# Tuning a nanobody against a Bacteroidota DUF6265 protein

The starting design was a 120-residue nanobody with no dependable predicted position on its target, a DUF6265 domain-containing protein from Bacteroidota. All structures and binding outcomes here were computed, not measured.

Target sequence (possibly a single domain): MTKLLITLFILVQIFTACNKSAEKDSDTRSQQTVITFSWLNGQWYMPEKDGTVTEEWKQINDSLMEGKSDFVKGDSVIPFETIRIFRKDTLFYYEAKAASQNNEQPVAFTLTSFSDTGFVAENPQHDFPKRISYTLVNKDSIHAFIDGGPQQPGKKADFYYSRKK

Starting binder: DVQLVESGGGLVQPGGSLRLSCAASGDTYIIYSMGWYRQAPGKQRELVATITNGGSTDYADSVKGRFTISRDNAKNTVYLQMNSLRPEDTAVYYCNARRGGIASGGLDYWGQGTLVTVSS

The two are predicted to dock like this:
């Protein structure tokens, strides 16, 4: 029942765009069936005092990207998270699973905005973070951040990654 | 999960010293940072000190030069050495741990707290 209300809201916003068929070819109707974050592919690192935080991203298919975050210190690798960006129906999701022997449940964030230079993913029901942002600063630099919105003042973090060449 | 057990609190005179310990157990390999927060009576919980698994430290201005956070990786234990204690340092001190990773960065684990009382 709640999904019908969200669908009606989306239909109202799309309704105006669908009337401009003269400027739109079939690309408008086929957009967003393919994950388009090709800029994210590859290996990324963020140096720390005693090691390096890494993220590695791979496009798996038209509907799925996989990511992995680790902390590397010398020969040691400490897994942080595995991540999936995927399409389901008309929405895209950022789904993360913390590395743990107890296999904590994945947490899914809905992509609420995205472009050729970044995306924002949100889950208002998650305790923290409620929002994740990735921004491509240039071809070799990403700024990611997380926050908790007004309910969690002072809880935020920034991550500055460089592409590994 | 991660479990945090604090110890080392107590009653001390002004100018004295205490060393707090926080032992972490469970899935400790995924902890990105640990720290100490405190809550004085009638006040909100505030940050005291943090240390990342890379060894970077940060301190509240009110404790700089008096408090030192350190870690023992072999014991998965974080310490807060508190010197030159003042009555305004009286509070319940809480150990905090935060998991690494972007989506996990907001999962805080808390100890039950240990009371520090500084009074003449």
């Amino acid at each position: 029942m709640t999904k019908l209300l969200i669908t009606l809201f989306i239909l109202v916003q799309i309704f105006t765009a669908c009337n401009k068929s003269a400027e739109k070819d079939s690309d408008t109707r086929s957009q967003q069936t393919v994950i388009t974050f090709s800029w994210l592919n590859g290996q990324w690192y963020m140096p720390e005092k005693d090691g390096t935080v890494t993220e590695e991203w791979k496009q798996i298919n038209d509907s799925l990207m996989e990511g992995k975050s680790d902390f590397v210190k010398g020969d040691s690798v400490i897994p942080f998270e595995t991540i999936r960006i995927f399409r389901k129906d008309t929405l895209f999701y950022y789904e993360a699973k913390a590395a743990s022997q107890n296999n904590e449940q994945p947490v899914a964030f809905t992509l609420t905005s995205f472009s050729d230079t970044g995306f924002v993913a949100e889950n208002p029901q998650h305790d923290f973070p409620k929002r994740i942002s990735y921004t491509l600063v240039n071809k070799d630099s990403i700024h990611a951040f997380i926050d908790g919105g007004p309910q969690q003042p002072g809880k935020k973090a920034d991550f500055y990654y460089s592409r590994k060449k | 999960d991660v479990q945090l057990v604090e110890s080392g609190g107590g009653l001390v005179q002004p100018g004295g010293s205490l060393r707090l310990s926080c032992a972490a157990s469970g899935d400790t390999y995924i902890i990105y940072s640990m720290g100490w927060y405190r809550q004085a009576p009638g006040k909100q919980r505030e940050l005291v000190a943090t240390i990342t698994n890379g060894g970077s430290t940060d301190y509240a201005d009110s404790v700089k030069g008096r408090f030192t956070i350190s870690r023992d990786n072999a014991k998965n234990t974080v310490y807060l050495q508190m010197n030159s204690l003042r009555p305004e340092d009286t509070a319940v001190y809480y150990c905090n741990a935060r998991r690494g990773g972007i989506a996990s960065g907001g999962l805080d684990y808390w100890g039950q707290g240990t009371l520090v009382t500084v009074s003449s």

Numbering runs sequentially along each chain, without an antibody scheme. Each change was made to the current lead, initially the starting design.

## 1. L107K

The binder's L107, in CDR3, had no reliable contacts. Following L107K, predicted binding was essentially unaltered. The lysine formed a salt bridge with target E104, apparently too little to matter alone.

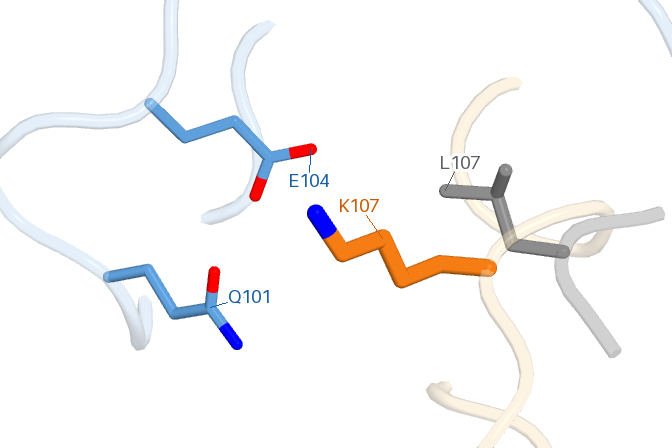
L107K near target Q101 and E104, with the old side chain gray, the new one orange and target residues blue. The close-ups each come from a single predicted structure, whose polar contacts are dashed; the text goes by what most predictions agree on, which may be fewer bonds.

## 2. Y32H

In CDR1, Y32 likewise had no established partner. The Y32H change was neutral for modelled binding. With this smaller, more polar ring, the binder remained unplaced.

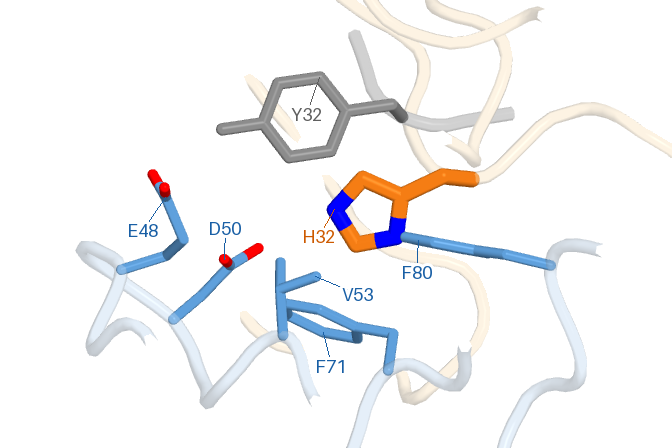
Y32H with target E48, D50, V53, F71 and F80.

## 3. G101F

G101, in CDR3, had no assignable contacts. In the predictions, G101F appeared to compromise binding. No pose emerged to explain why, though replacing glycine can restrict a loop's shape.

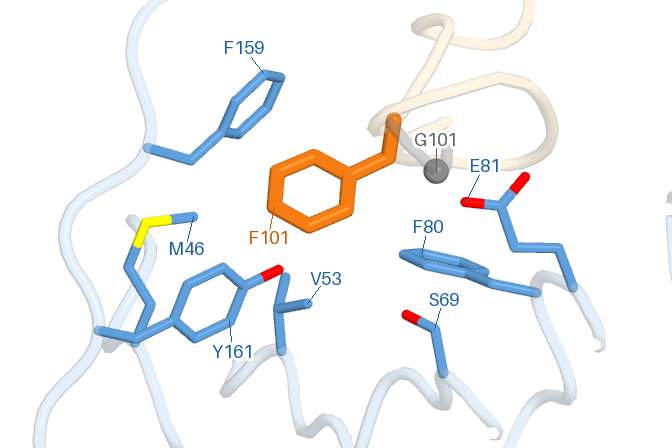
G101F among target residues including V53, F80, E81 and F159.

## 4. G106M

G106 was another CDR3 glycine without a known partner. For G106M, computed binding was flat. The methionine rested against target F159, but the starting design stayed ahead by default.

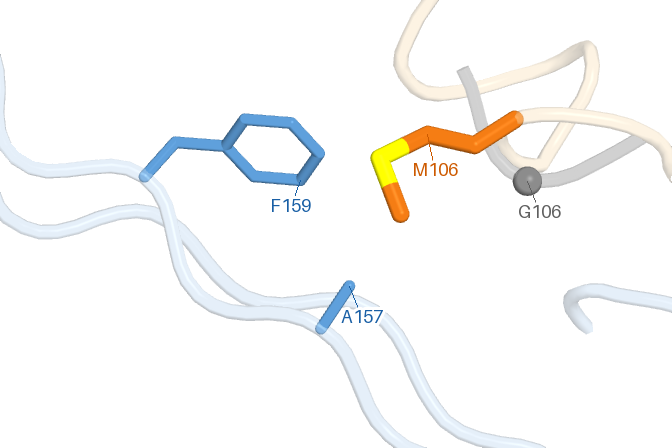
G106M beside target A157 and F159.

## 5. Y32K

Y32K put a positive charge in place of the still unpaired CDR1 tyrosine. The binder was predicted to hold the target about as firmly as before. Its position stayed uncertain.

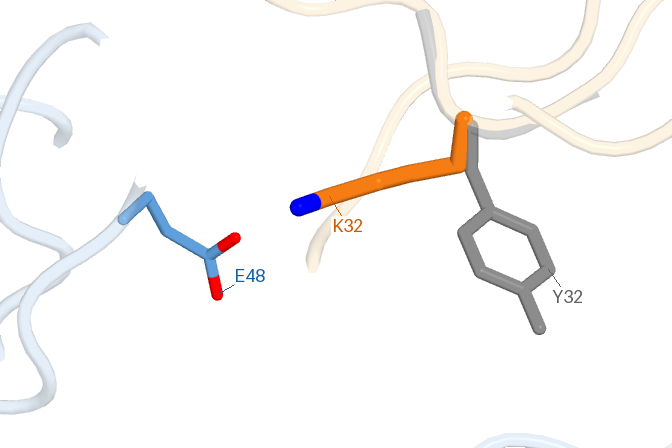
Y32K near target E48.

## 6. S33R

Next door in CDR1, S33 had no dependable contacts either. Following S33R, predicted binding was greatly enhanced. The arginine formed salt bridges with target E48 and D50, and the binder now had a defined pose. A long, positive side chain reaching both acids probably anchored it. This became the current lead.

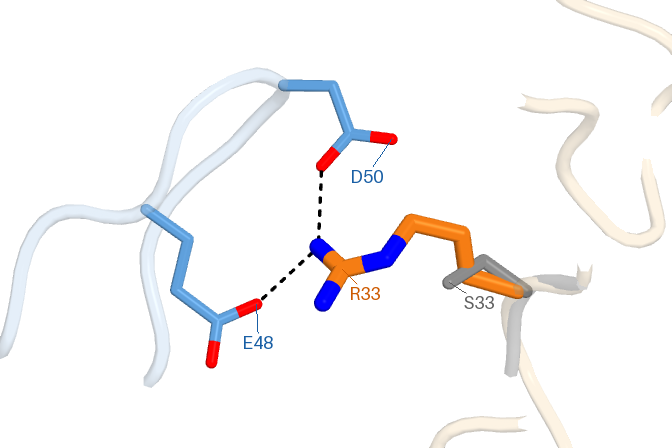
S33R with target E48 and D50.

## 7. Y32P

In the current lead, Y32 hydrogen-bonded to target E48 and lay against F71, I78 and F80. The Y32P change badly hurt modelled binding. Proline kept no stable contact and the binder shifted: its I30 left target F80 and A98, and its S56 lost a hydrogen bond to target K73. Losing the ring and constraining the backbone may both have contributed.

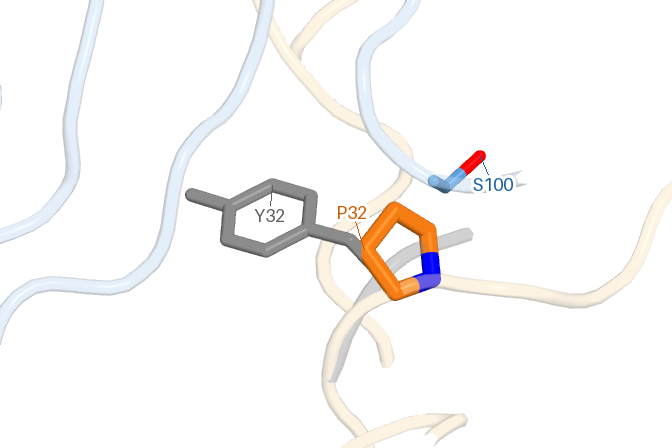
Y32P near target S100.

## 8. R33N

The binder's R33 paired with target E48 and D50. R33N appeared to compromise predicted binding severely, and the pose became uncertain. Asparagine, like the original serine, is short and uncharged, suggesting that polarity alone was insufficient here.

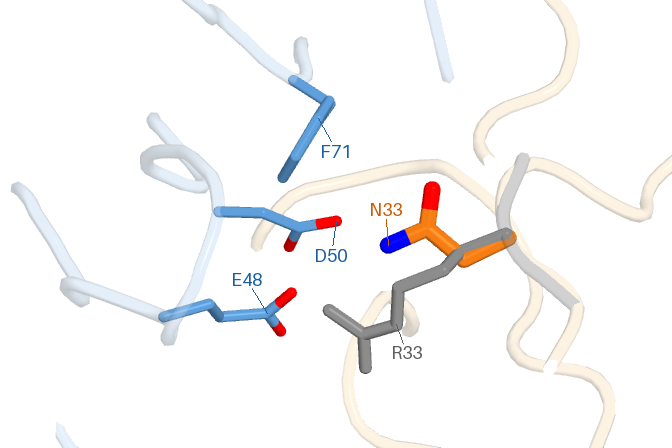
R33N with target E48, D50 and F71.

## 9. G100V

The binder's G100, in CDR3, only grazed target F80. For G100V, computed binding was sharply down, with no reliable pose. Branched valine may have crowded the surface or prevented a bend that glycine allowed.

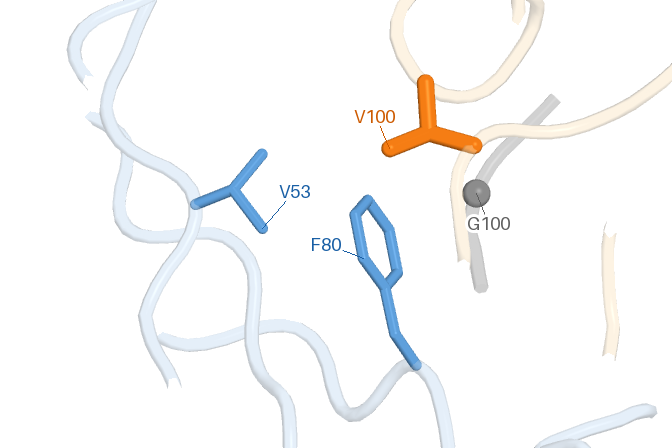
G100V beside target V53 and F80.

## 10. Y29R

Y29, in CDR1, leaned on target S100 and E104. With Y29R, the binder was predicted to hold the target more firmly. Arginine kept contact with E104 and added a salt bridge to it, which plausibly outweighed the loss of another between binder R98 and target E48. The current lead now carried S33R+Y29R.

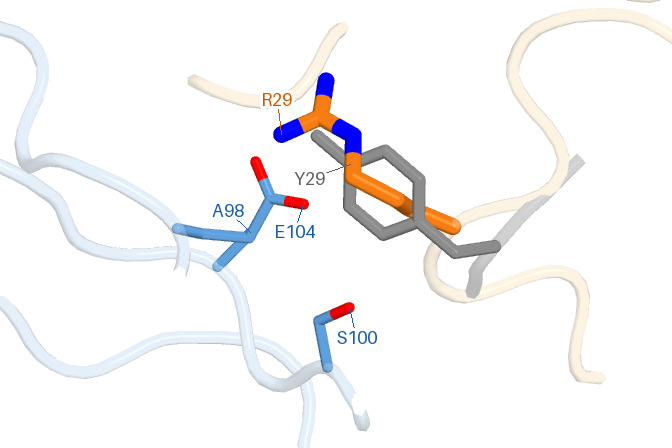
Y29R with target A98, S100 and E104.

## 11. G100V

G100V was tried again, now with both arginines present and the glycine still brushing target F80. Following the change, predicted binding was greatly reduced. The pose was lost again, so the added arginine did not rescue it.

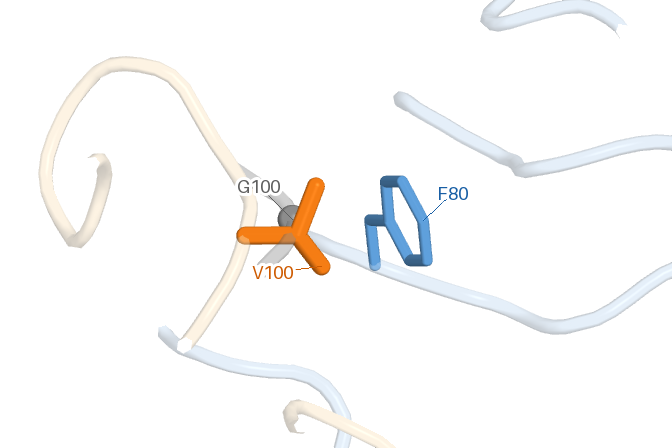
G100V beside target F80.

## 12. G106Y

The binder's G106 made only glancing contact with target I146, A157 and F159. The G106Y change hurt modelled binding. Tyrosine hydrogen-bonded to target E48 and met V53, F80 and F159, and binder R98 regained its bridge to E48. However, binder L107 came off target A157. The ring may have won its contacts by displacing the neighboring loop.

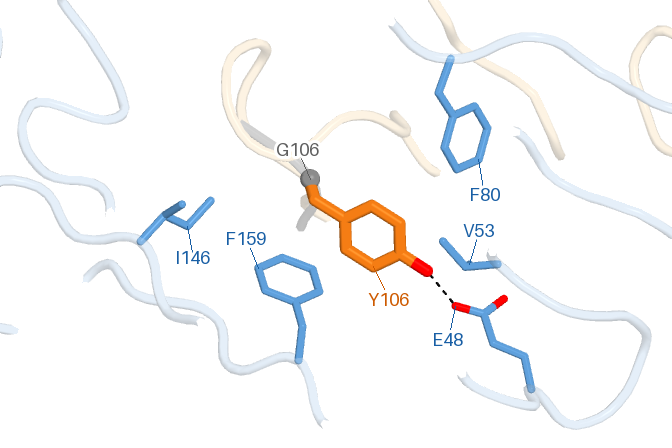
G106Y among target E48, V53, F80, I146 and F159.

## 13. I102M

I102, in CDR3, nestled against target I132, Y134, I146 and F159, its backbone hydrogen-bonded to E81. I102M appeared neutral in the predictions. Methionine kept that bond and traded I132 for A144, while binder R29 stopped packing against target E104. The hydrophobic patch seemed to accept either side chain, and the current lead kept isoleucine.

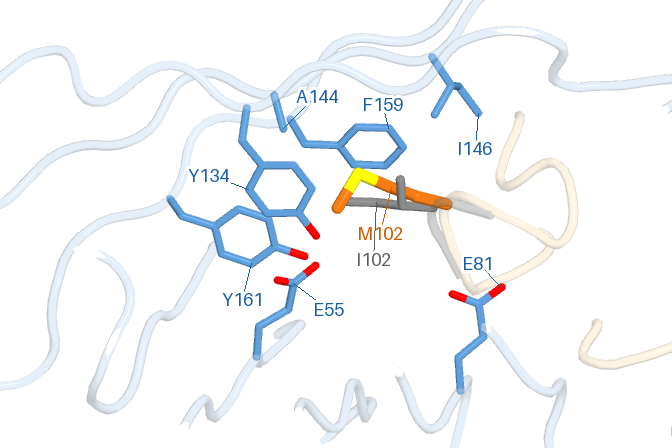
I102M among target residues including E81, Y134, A144, I146 and F159.

## 14. G101L

The binder's G101 now lightly touched target F80 and E81. For G101L, computed binding was far down, and the binder had no settled position. Together with the phenylalanine result, this suggested little tolerance for bulk here.

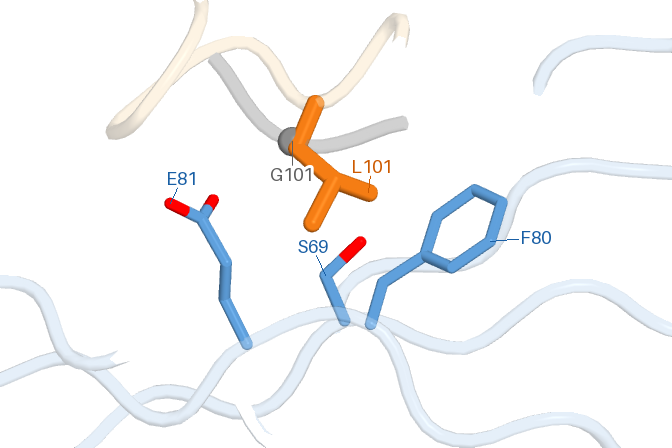
G101L near target S69, F80 and E81.

## 15. Y32L

The binder's Y32 still bonded to target E48 and sat against F71, I78 and F80. With Y32L, the binder was predicted to hold the target much less firmly, and lost its pose. Leucine is hydrophobic but lacks the flat ring and hydroxyl that probably suited this spot. Histidine and lysine may have looked harmless earlier because there was no stable interface to disrupt.

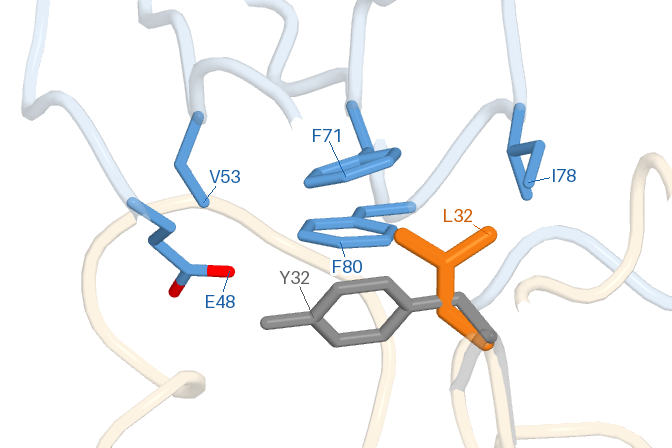
Y32L with target E48, V53, F71, I78 and F80.

## 16. R29V

The binder's R29 lay along target E104 and formed a salt bridge with it. Following R29V, predicted binding was sharply reduced, leaving no trustworthy pose. Since uncharged tyrosine had supported a pose, valine probably fell short in reach or shape as well as charge.

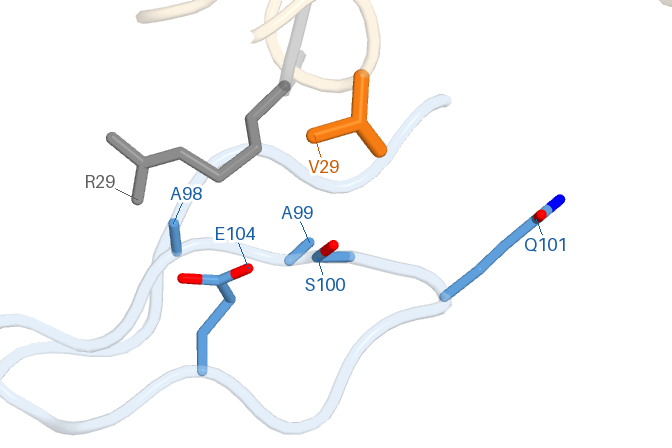
R29V beside target A98, A99, S100, Q101 and E104.

## 17. A103Q

A103, in CDR3, touched target F109 and made a backbone hydrogen bond to E81. The A103Q change hurt modelled binding greatly. Glutamine kept both interactions and also pressed against target E81, A96 and V107. Binder R98 regained its bridge to target E48, but binder D1 approached the like-charged target D127. That repulsion, or a polar amide in largely hydrophobic surroundings, may have contributed, though the contacts did not clearly explain so large a drop.

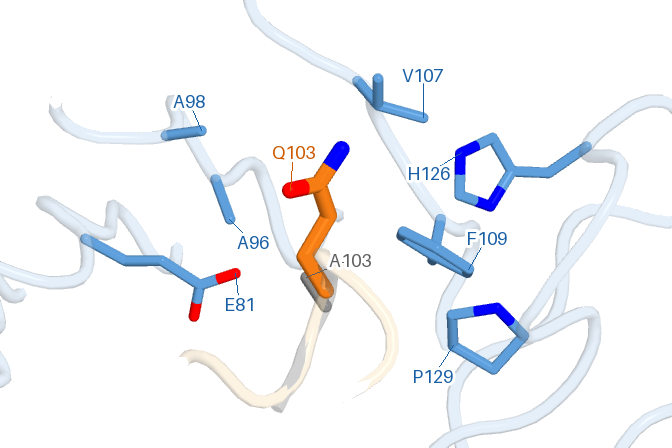
A103Q among target residues including E81, A96, V107 and F109.

## 18. L107F

The binder's L107 rested on target F128, K155 and A157. L107F appeared to compromise predicted binding. Phenylalanine kept K155 and A157 but exchanged F128 for K156. Binder Y32 and R98 both gained interactions with target E48, apparently without compensating. Leucine may simply have fitted better beside F128.

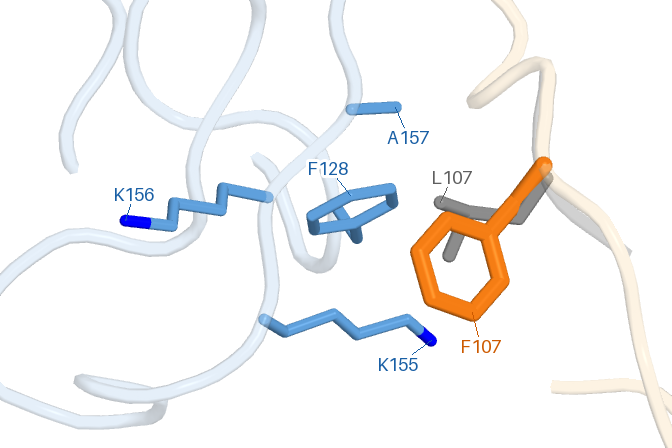
L107F with target F128, K155, K156 and A157.

## The final design

The best design overall carried Y29R+S33R. Its predicted binding was far better than at the start, although the modelled interface was only moderately certain.

Final binder: DVQLVESGGGLVQPGGSLRLSCAASGDTRIIYRMGWYRQAPGKQRELVATITNGGSTDYADSVKGRFTISRDNAKNTVYLQMNSLRPEDTAVYYCNARRGGIASGGLDYWGQGTLVTVSS

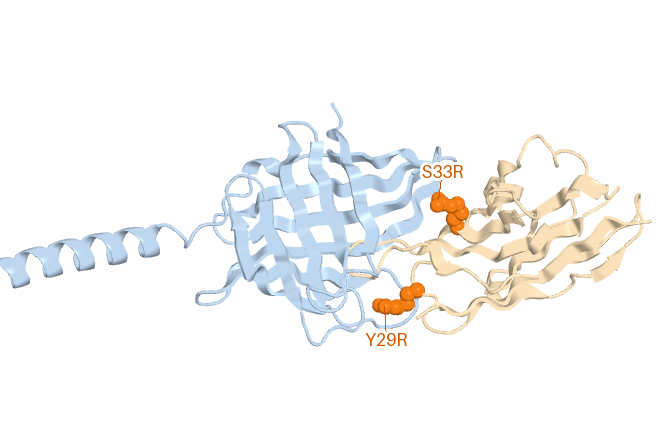
The final complex, with the target pale blue, the binder pale orange and the changed side chains as orange spheres.

## What this target wants

In CDR1, the predictions favored long, positive side chains facing the target's acids: binder R33 for E48 and D50, and binder R29 for E104. Between them, binder 32 did best as tyrosine, whose ring met target F71, I78 and F80 while it hydrogen-bonded to E48.

In CDR3, they favored isoleucine or methionine at 102 for the hydrophobic patch around target Y134, I146 and F159, small alanine at 103, and leucine at 107. The backbone of binder 102–104 hydrogen-bonded to target E81, and glycines at 100 and 101 probably made that approach possible.

Other modelled contacts were never tested directly: binder D1 with target K155, I30 with target F80 and A98, L47 and D58 with target K49, and S56 with target K73.

The predictions argued against short side chains at binder 29 and 33, proline or leucine at 32, bulk at 100, 101 and 103, and aromatic rings at 106 and 107. Extra contacts alone were a poor guide: several larger side chains touched more of the target while predicted binding fell.